The target is a BED-type domain-containing protein from the Agaricales fungi, and the sequence used here may be just one domain of it. The binding site spans several strands, the neighboring loops and short helical stretches, and reaches the N-terminus. The binder is a 120-residue nanobody.

Target sequence: MQGIQYRFPSDKFEVALRKVTANSDPEWRIKCLDCPGKLFKPGPGETLSNFEVHLRNKTHRRVVEKRVAATSSGS

Starting nanobody: QVQLQESGGGLVQAGGSLRLSCAASGSGFITQLMGWYRQAPGKQRELVAHSDTTGTTNYADSVKGRFTISRDNAKNTVYLQMNSLKPEDTAVYYCNAIALTGTMRLPNYWGQGTQVTVSS

The two are predicted to dock like this:
Amino acid sequence: MQGIQYRFPSDKFEVALRKVTANSDPEWRIKCLDCPGKLFKPGPGETLSNFEVHLRNKTHRRVVEKRVAATSSGS
Amino acid sequence: QVQLQESGGGLVQAGGSLRLSCAASGSGFITQLMGWYRQAPGKQRELVAHSDTTGTTNYADSVKGRFTISRDNAKNTVYLQMNSLKPEDTAVYYCNAIALTGTMRLPNYWGQGTQVTVSS
């Protein structure tokens, strides 16, 4: 089982619709909740491949780690 | 695989109300976005409303204040309460879900549709 939640358990994301104007199946984007303003298009076959590249990015990993540390009860 | 089953459509007089339900069933999925679309004869399918897992909702301008989407995540079910119905609301209403599957995909799933007819 290789779901994104298993591989990246600390990451937060949300599915958003691209503007739906008039026509075929709704297109989705993935919104990274730790990196505002970044939306990721589907990869081939409606996959999360583009989002996975972002999840492995060192700048993104640092943001997530900072959030996780800040929400810990460390006193 | 995800299967969507709509219910609650029918014939109603203008000014009346209907409540649509859509239940998602299957295995190995987590619904991320669920919503309602409609298509009247000779027209393109349009978004009516959608709701994500956090409870954020969006509505088409033509239904704001009259329709309410709600969601029961435990039952993988989305509802559309339609009040103050008008003849122009007559359409086939389709449930849509975008669901995360175990293969790292977010496919679209559609129901077969339920007819709503609003008479004057």

All structures and binding effects described here are computed, not measured. Each variant is built on the current lead, the best design so far, and compared with it. Mutations always refer to the nanobody.

Problem: What does G28S+H50Y+D52N do to the starting design?

Solution: It is favored by the calculation and becomes the current lead. In CDR2, D52 sits near the like charge of target E14, whereas neutral N52 hydrogen-bonds to the backbone of target V15. Binder T54 also gains a hydrogen bond to E14. Y50 rests on target L17 as histidine does, and CDR1 position 28 makes no lasting contact. Relief of repulsion is a plausible cause, though it is not isolated.

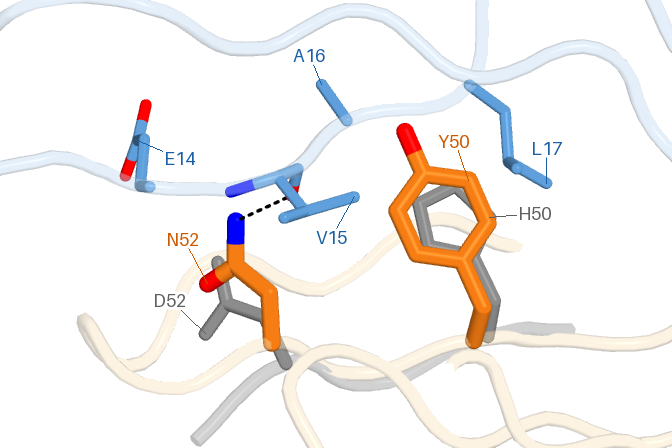
D52N and H50Y beside target E14, V15, A16 and L17, with old side chains gray, new ones orange and target residues blue. Here and below, any dashes link polar atoms that lie close in one sampled model; the discussion ignores those that don't recur across predictions.

Problem: How does L100V+M104L+P107D fare in CDR3?

Solution: It comes out behind in the prediction. The shorter V100 no longer reaches target I4. M104 packs against target I4 and L48 and shares a backbone hydrogen bond with L48, all of which L104 trades for the target's first residues. D107 finds no partner, and its charge may be unwelcome near target E46.

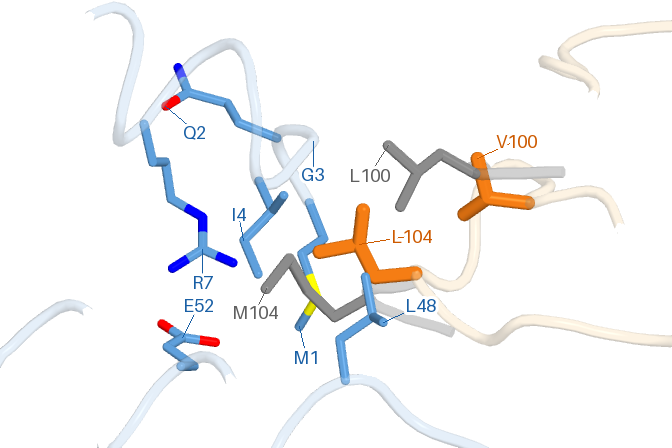
M104L and L100V with the target's N-terminal residues and L48.

Problem: What happens when I30E+Q32E puts acids into CDR1?

Solution: The pair is predicted to be neutral, and the current lead stays. Position 30 gives up packing against target Q5 and only grazes the N-terminus. E32 keeps target V15 but loses F13, while binder L100 picks up target G3. This edge of the interface seems to tolerate negative charge.

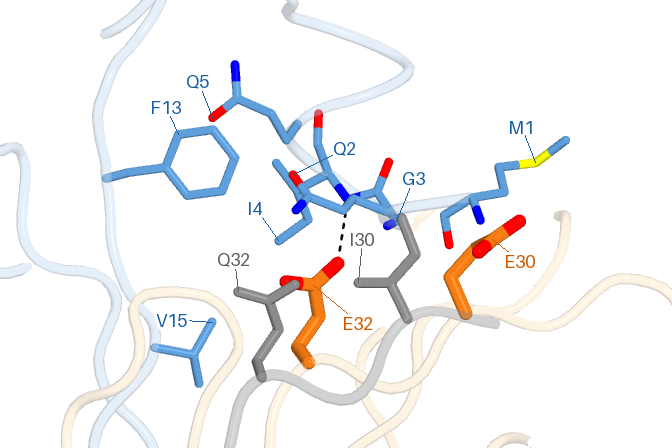
Q32E and I30E with target M1 through Q5, F13 and V15.

Problem: What is the effect of N52G+N108S?

Solution: This variant is inferior by the score. Glycine has no side chain to bond with the backbone of target V15. In CDR3, S108 loses asparagine's contact with target D25 and its hydrogen bond to the P26 backbone. A new bond from binder T56 to target E14 apparently does not compensate.

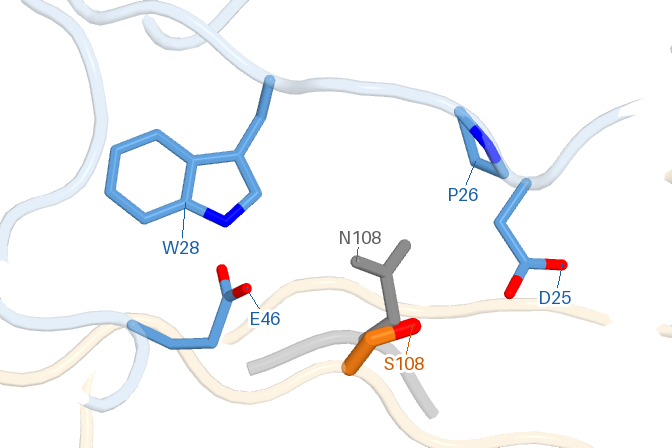
N108S near target D25, P26, W28 and E46.

Problem: How does the interface respond to L33H+L106K?

Solution: The calculation strongly disfavors it and yields no reliable binding pose. In the current lead, L33 of CDR1 lies along target V15, A16 and L17, while L106 of CDR3 nestles among target W28, I30 and L48. Putting polar or charged groups against these hydrophobic patches is probably costly, but either mutation could be responsible.

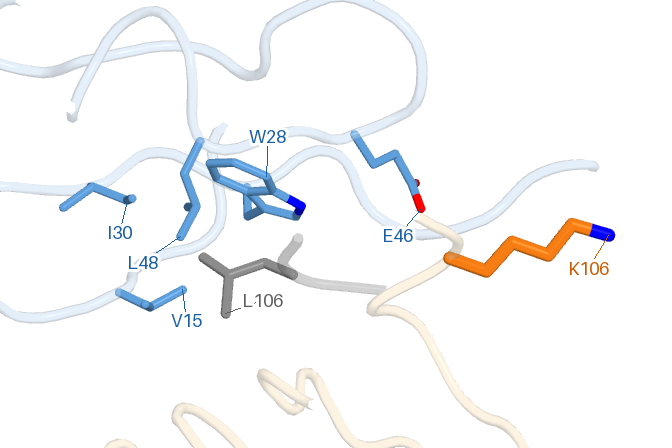
L106K laid onto the earlier design's pose, among target V15, W28, I30, E46 and L48.

Problem: Where does Q32M+N108S land?

Solution: It comes out about level in the prediction and is not kept. M32 covers target F13 and V15 just as glutamine does. S108 again lacks the hydrogen bond to target P26. That hints that N52G was the costlier half of N52G+N108S, unless methionine is offsetting a loss here.

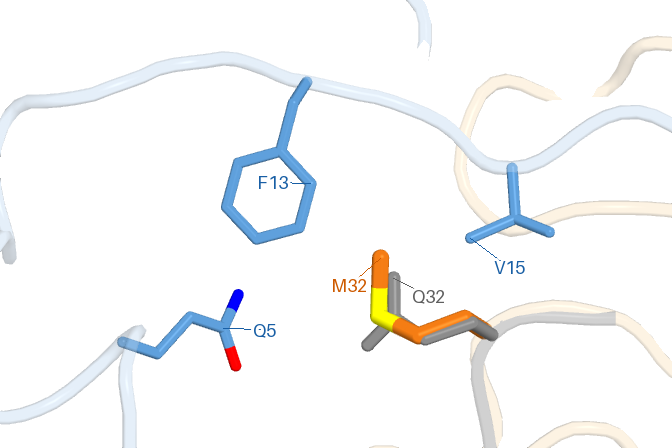
Q32M beside target Q5, F13 and V15.

Problem: What comes of Y50F+N52S+L106H?

Solution: It is predicted to be highly deleterious, and the complex cannot be modelled with confidence. F50 removes a hydroxyl near target L17, S52 shortens the side chain that bonds to target V15, and H106 brings a polar ring to the hydrophobic patch around target W28. Without a dependable structure, their shares are unknown.

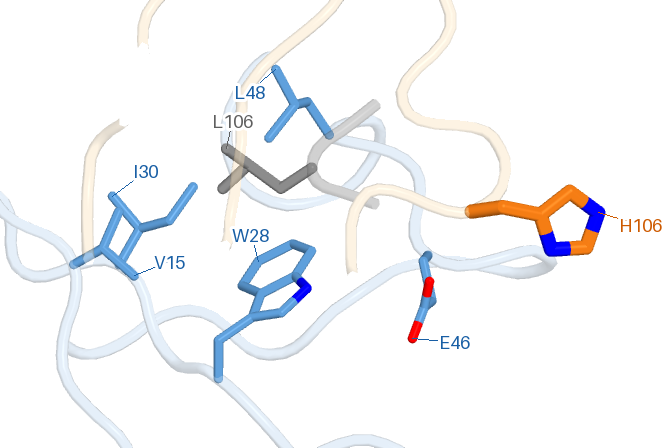
L106H superimposed on the earlier design's pose, with target V15, W28, I30, E46 and L48.

Problem: How does S28G+Y50H+N52I compare with the current lead?

Solution: It is disfavored by the calculation. Positions 28 and 50 return to their starting residues, with H50 still against target L17. I52 touches target E14, but its side chain cannot hydrogen-bond to the V15 backbone, and binder L33 loses target A16. Position 52 may need a hydrogen-bonding group as well as neutrality, although the reversions cloud that inference.

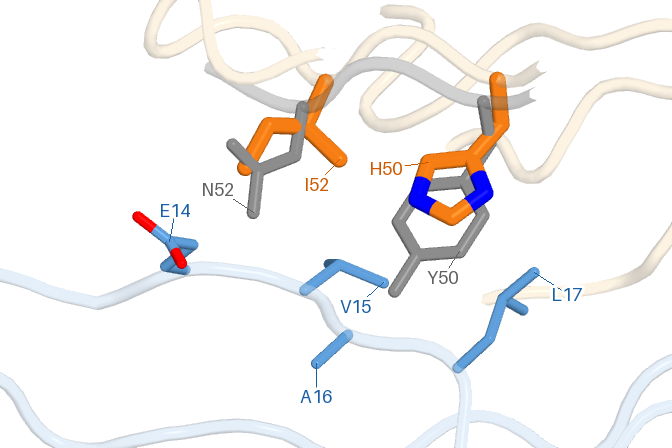
N52I and Y50H along target E14 through L17.

Problem: What does L106I+N108G do in CDR3?

Solution: It falls far behind in the prediction. I106 keeps target W28, L48 and the backbone bond with E46, but loses target I30 and the hydrogen bond to W28. G108 lets go of target D25 and P26. Framework residues Q44 and L47 also lose target A22 and V20, respectively, suggesting that the disturbance spreads beyond the loop.

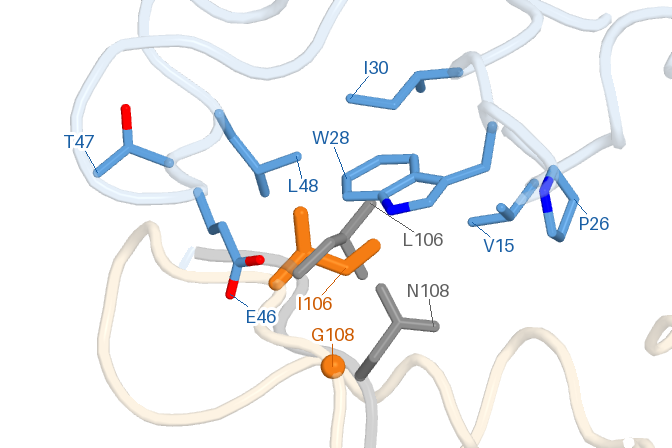
L106I and N108G with target P26, W28, I30, E46 and L48.

Problem: What follows from G102N+L106F?

Solution: The variant is far inferior by the score, with no trustworthy pose. In the current lead, G102 only brushes the target's N-terminus, whereas L106 is closely engaged with target W28, I30 and L48. Phenylalanine may be too bulky there, though losing a flexible glycine could also alter CDR3.

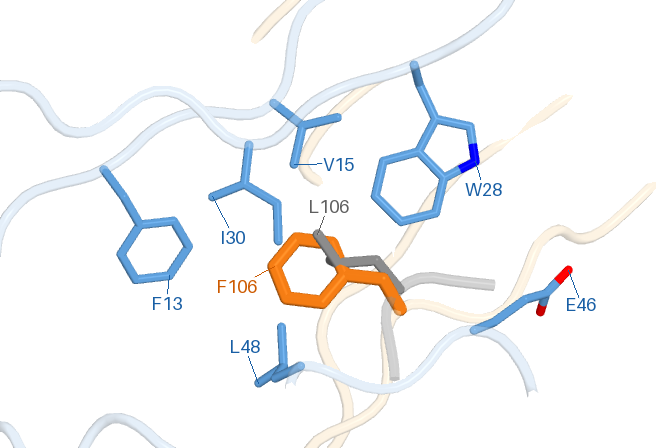
L106F among target F13, V15, W28, I30, E46 and L48.

Problem: How does Y50G+T53S+R105S perform?

Solution: It is heavily disfavored by the calculation, which cannot place the nanobody reliably. G50 removes the ring covering target L17. S105 removes the arginine that lies against target T47 and hydrogen-bonds to the G45 backbone. T53 only skims target F13 and E14, so the other two mutations are likelier culprits.

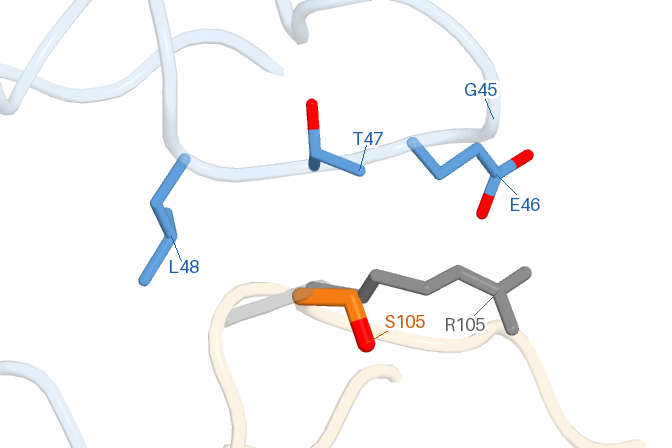
R105S beside target G45, E46, T47 and L48.

Problem: What is the result of Q32E+G102P+P107R?

Solution: It comes out ahead in the prediction and becomes the current lead. R107 forms a salt bridge with target E46, which proline hardly reaches. P102 settles against target M1, E32 keeps target V15, and binder T56 gains a hydrogen bond to target E14, although M104 loses target I4 and L48. The new charge pair is an attractive explanation, consistent with the setback of the P107D variant, but neither mutation is tested alone.

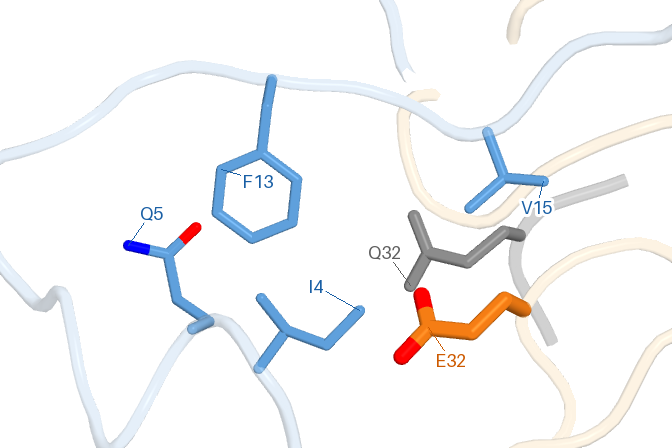
Q32E with target I4, Q5, F13 and V15.

Problem: What does P102L+L106F do in this setting?

Solution: The predicted effect is strongly deleterious. L102 loses proline's contact with target M1. F106 touches target V15, W28, I30, E46 and L48, yet its backbone no longer hydrogen-bonds to W28, and binder L100 slips from target M1 and G3 to L48. The ring may gain its wider reach by displacing the loop.

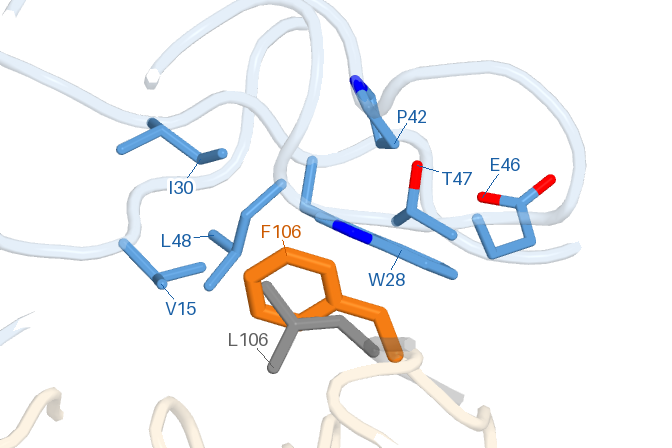
L106F with target V15, W28, I30, E46 and L48.

Problem: How does I30L+T56E+T101V turn out?

Solution: It is inferior by the score. E56 replaces a hydrogen bond to target E14 with a nearby like charge, recalling the starting D52. L30 and V101 both lose touch with target M1, and binder L100 leaves the N-terminus too. Repulsion and looser packing could each contribute.

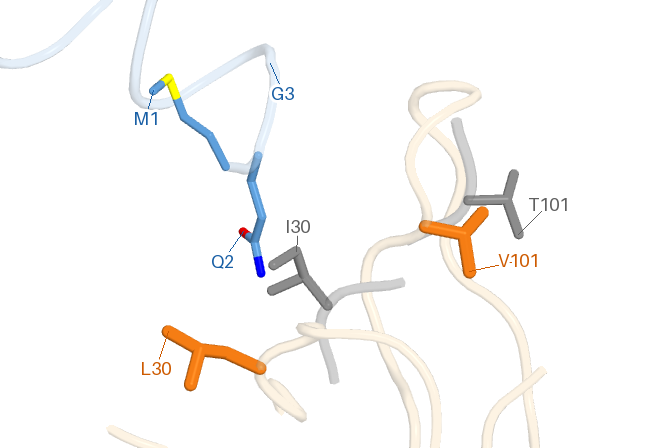
I30L and T101V near target M1, Q2 and G3.

Problem: What happens with the isoleucines of T56I+L100I+L106I?

Solution: The variant comes out far behind in the prediction. I56 cannot hydrogen-bond to target E14, and I100 loses target M1, G3 and I4. I106 stays in its hydrophobic patch, even adding target I30, but again lacks the hydrogen bond to W28. Isoleucine branches closer to the backbone than leucine does, which may distort CDR3.

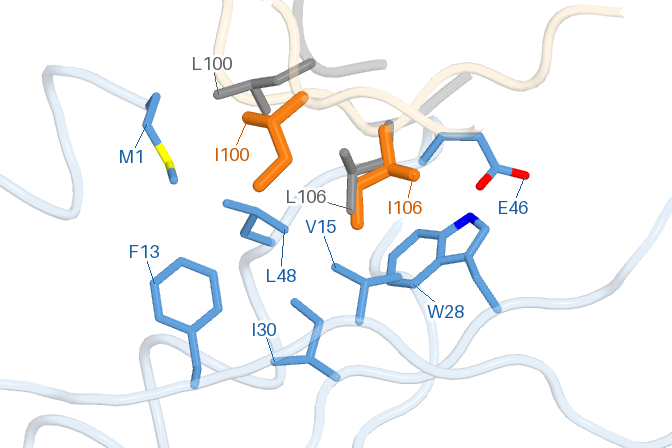
L106I and L100I with target M1, F13, W28, I30 and L48.

Problem: What difference does I98L+T103D make?

Solution: It is predicted to be beneficial and becomes the current lead. In CDR3, L98 keeps target W28 and also reaches L17, bridging two hydrophobic strand residues. D103 has no stable contact. Elsewhere, binder E32 gains a hydrogen bond to the target I4 backbone and Y50 reaches target A16, while L106 loses target L48. Better packing may explain the gain, though an indirect role for D103 remains possible.

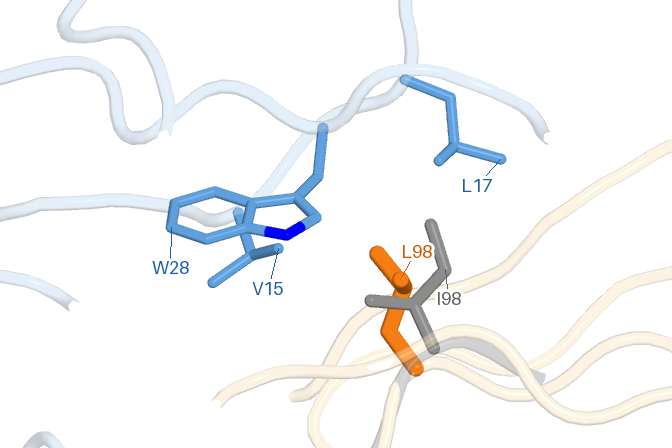
I98L beside target V15, L17 and W28.

Problem: Where does F29L+Y50D stand?

Solution: The calculation disfavors it. Y50 covers target A16 and L17, whereas the small, charged D50 scarcely meets L17, and binder L98 loses that residue too. In CDR1, L29 gives up a faint contact with target M1, and binder I30 loses target M1 and Q2. Uncovering the hydrophobic strand is a likely cost.

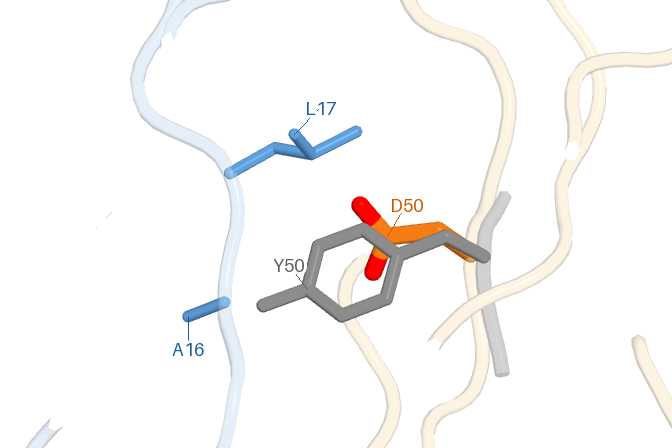
Y50D next to target A16 and L17.

Problem: What does I30E+T31P do in CDR1?

Solution: It is superior by the score and is carried forward. E30 only grazes the target's N-terminus, where isoleucine packs, and position 31 has no lasting contact either way, so local contacts do not explain the gain. In the framework, Y37 gains target D25 and L47 gains target L17 and P26, while CDR3's L98 loses L17. Since I30E was earlier part of a neutral pair, proline may be reshaping the loop, but the surrounding sequence has changed too.

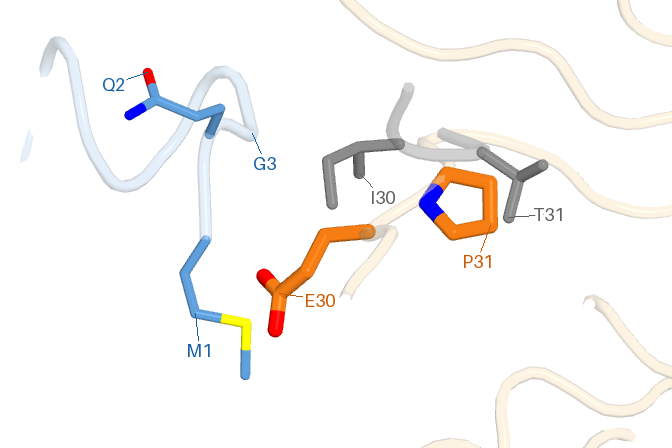
I30E and T31P near target M1, Q2 and G3.

That last variant is the best overall, far ahead of the starting design in the prediction and with a confidently modelled interface. It carries G28S+I30E+T31P+Q32E+H50Y+D52N+I98L+G102P+T103D+P107R.

Final nanobody: QVQLQESGGGLVQAGGSLRLSCAASGSSFEPELMGWYRQAPGKQRELVAYSNTTGTTNYADSVKGRFTISRDNAKNTVYLQMNSLKPEDTAVYYCNALALTPDMRLRNYWGQGTQVTVSS

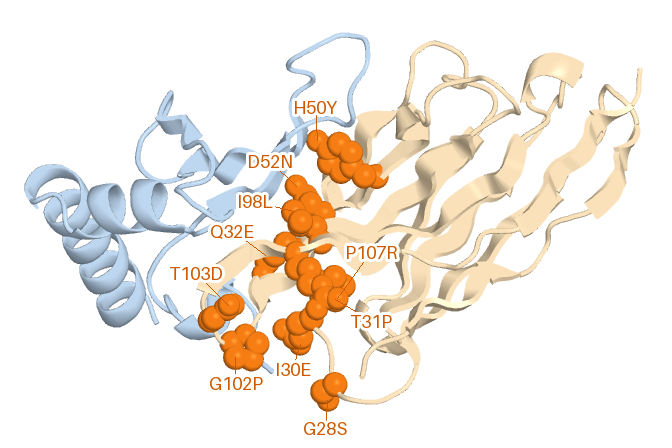
The whole final complex, with the target pale blue, the binder pale orange and side chains that differ from the start as orange spheres.

For this target, the predictions favor well-fitted hydrophobic contacts with polar partners around them. Leucine is the residue to keep at binder position 106, where it finally packs against target I4, W28 and L48 and pairs its backbone with E46. Every variant placing lysine, histidine, phenylalanine or isoleucine there falls far behind, though always alongside other mutations. Leucines at binder 33, 98 and 100 and tyrosine at 50 extend the cover over target I4, V15, A16, L17 and W28.

Around target E14, the calculation prefers neutral hydrogen-bonding side chains: binder N52, T54 and T56. Near target G45 through T47, it favors designs with arginine at 105 and 107. Binder positions 30 and 32 are more permissive and accept glutamate. The predictions argue against acids at 52, 56 or 107, beside the target's own acids, against glycine or aspartate at 50, and against assuming that any hydrophobic side chain can stand in for leucine at 100 or 106.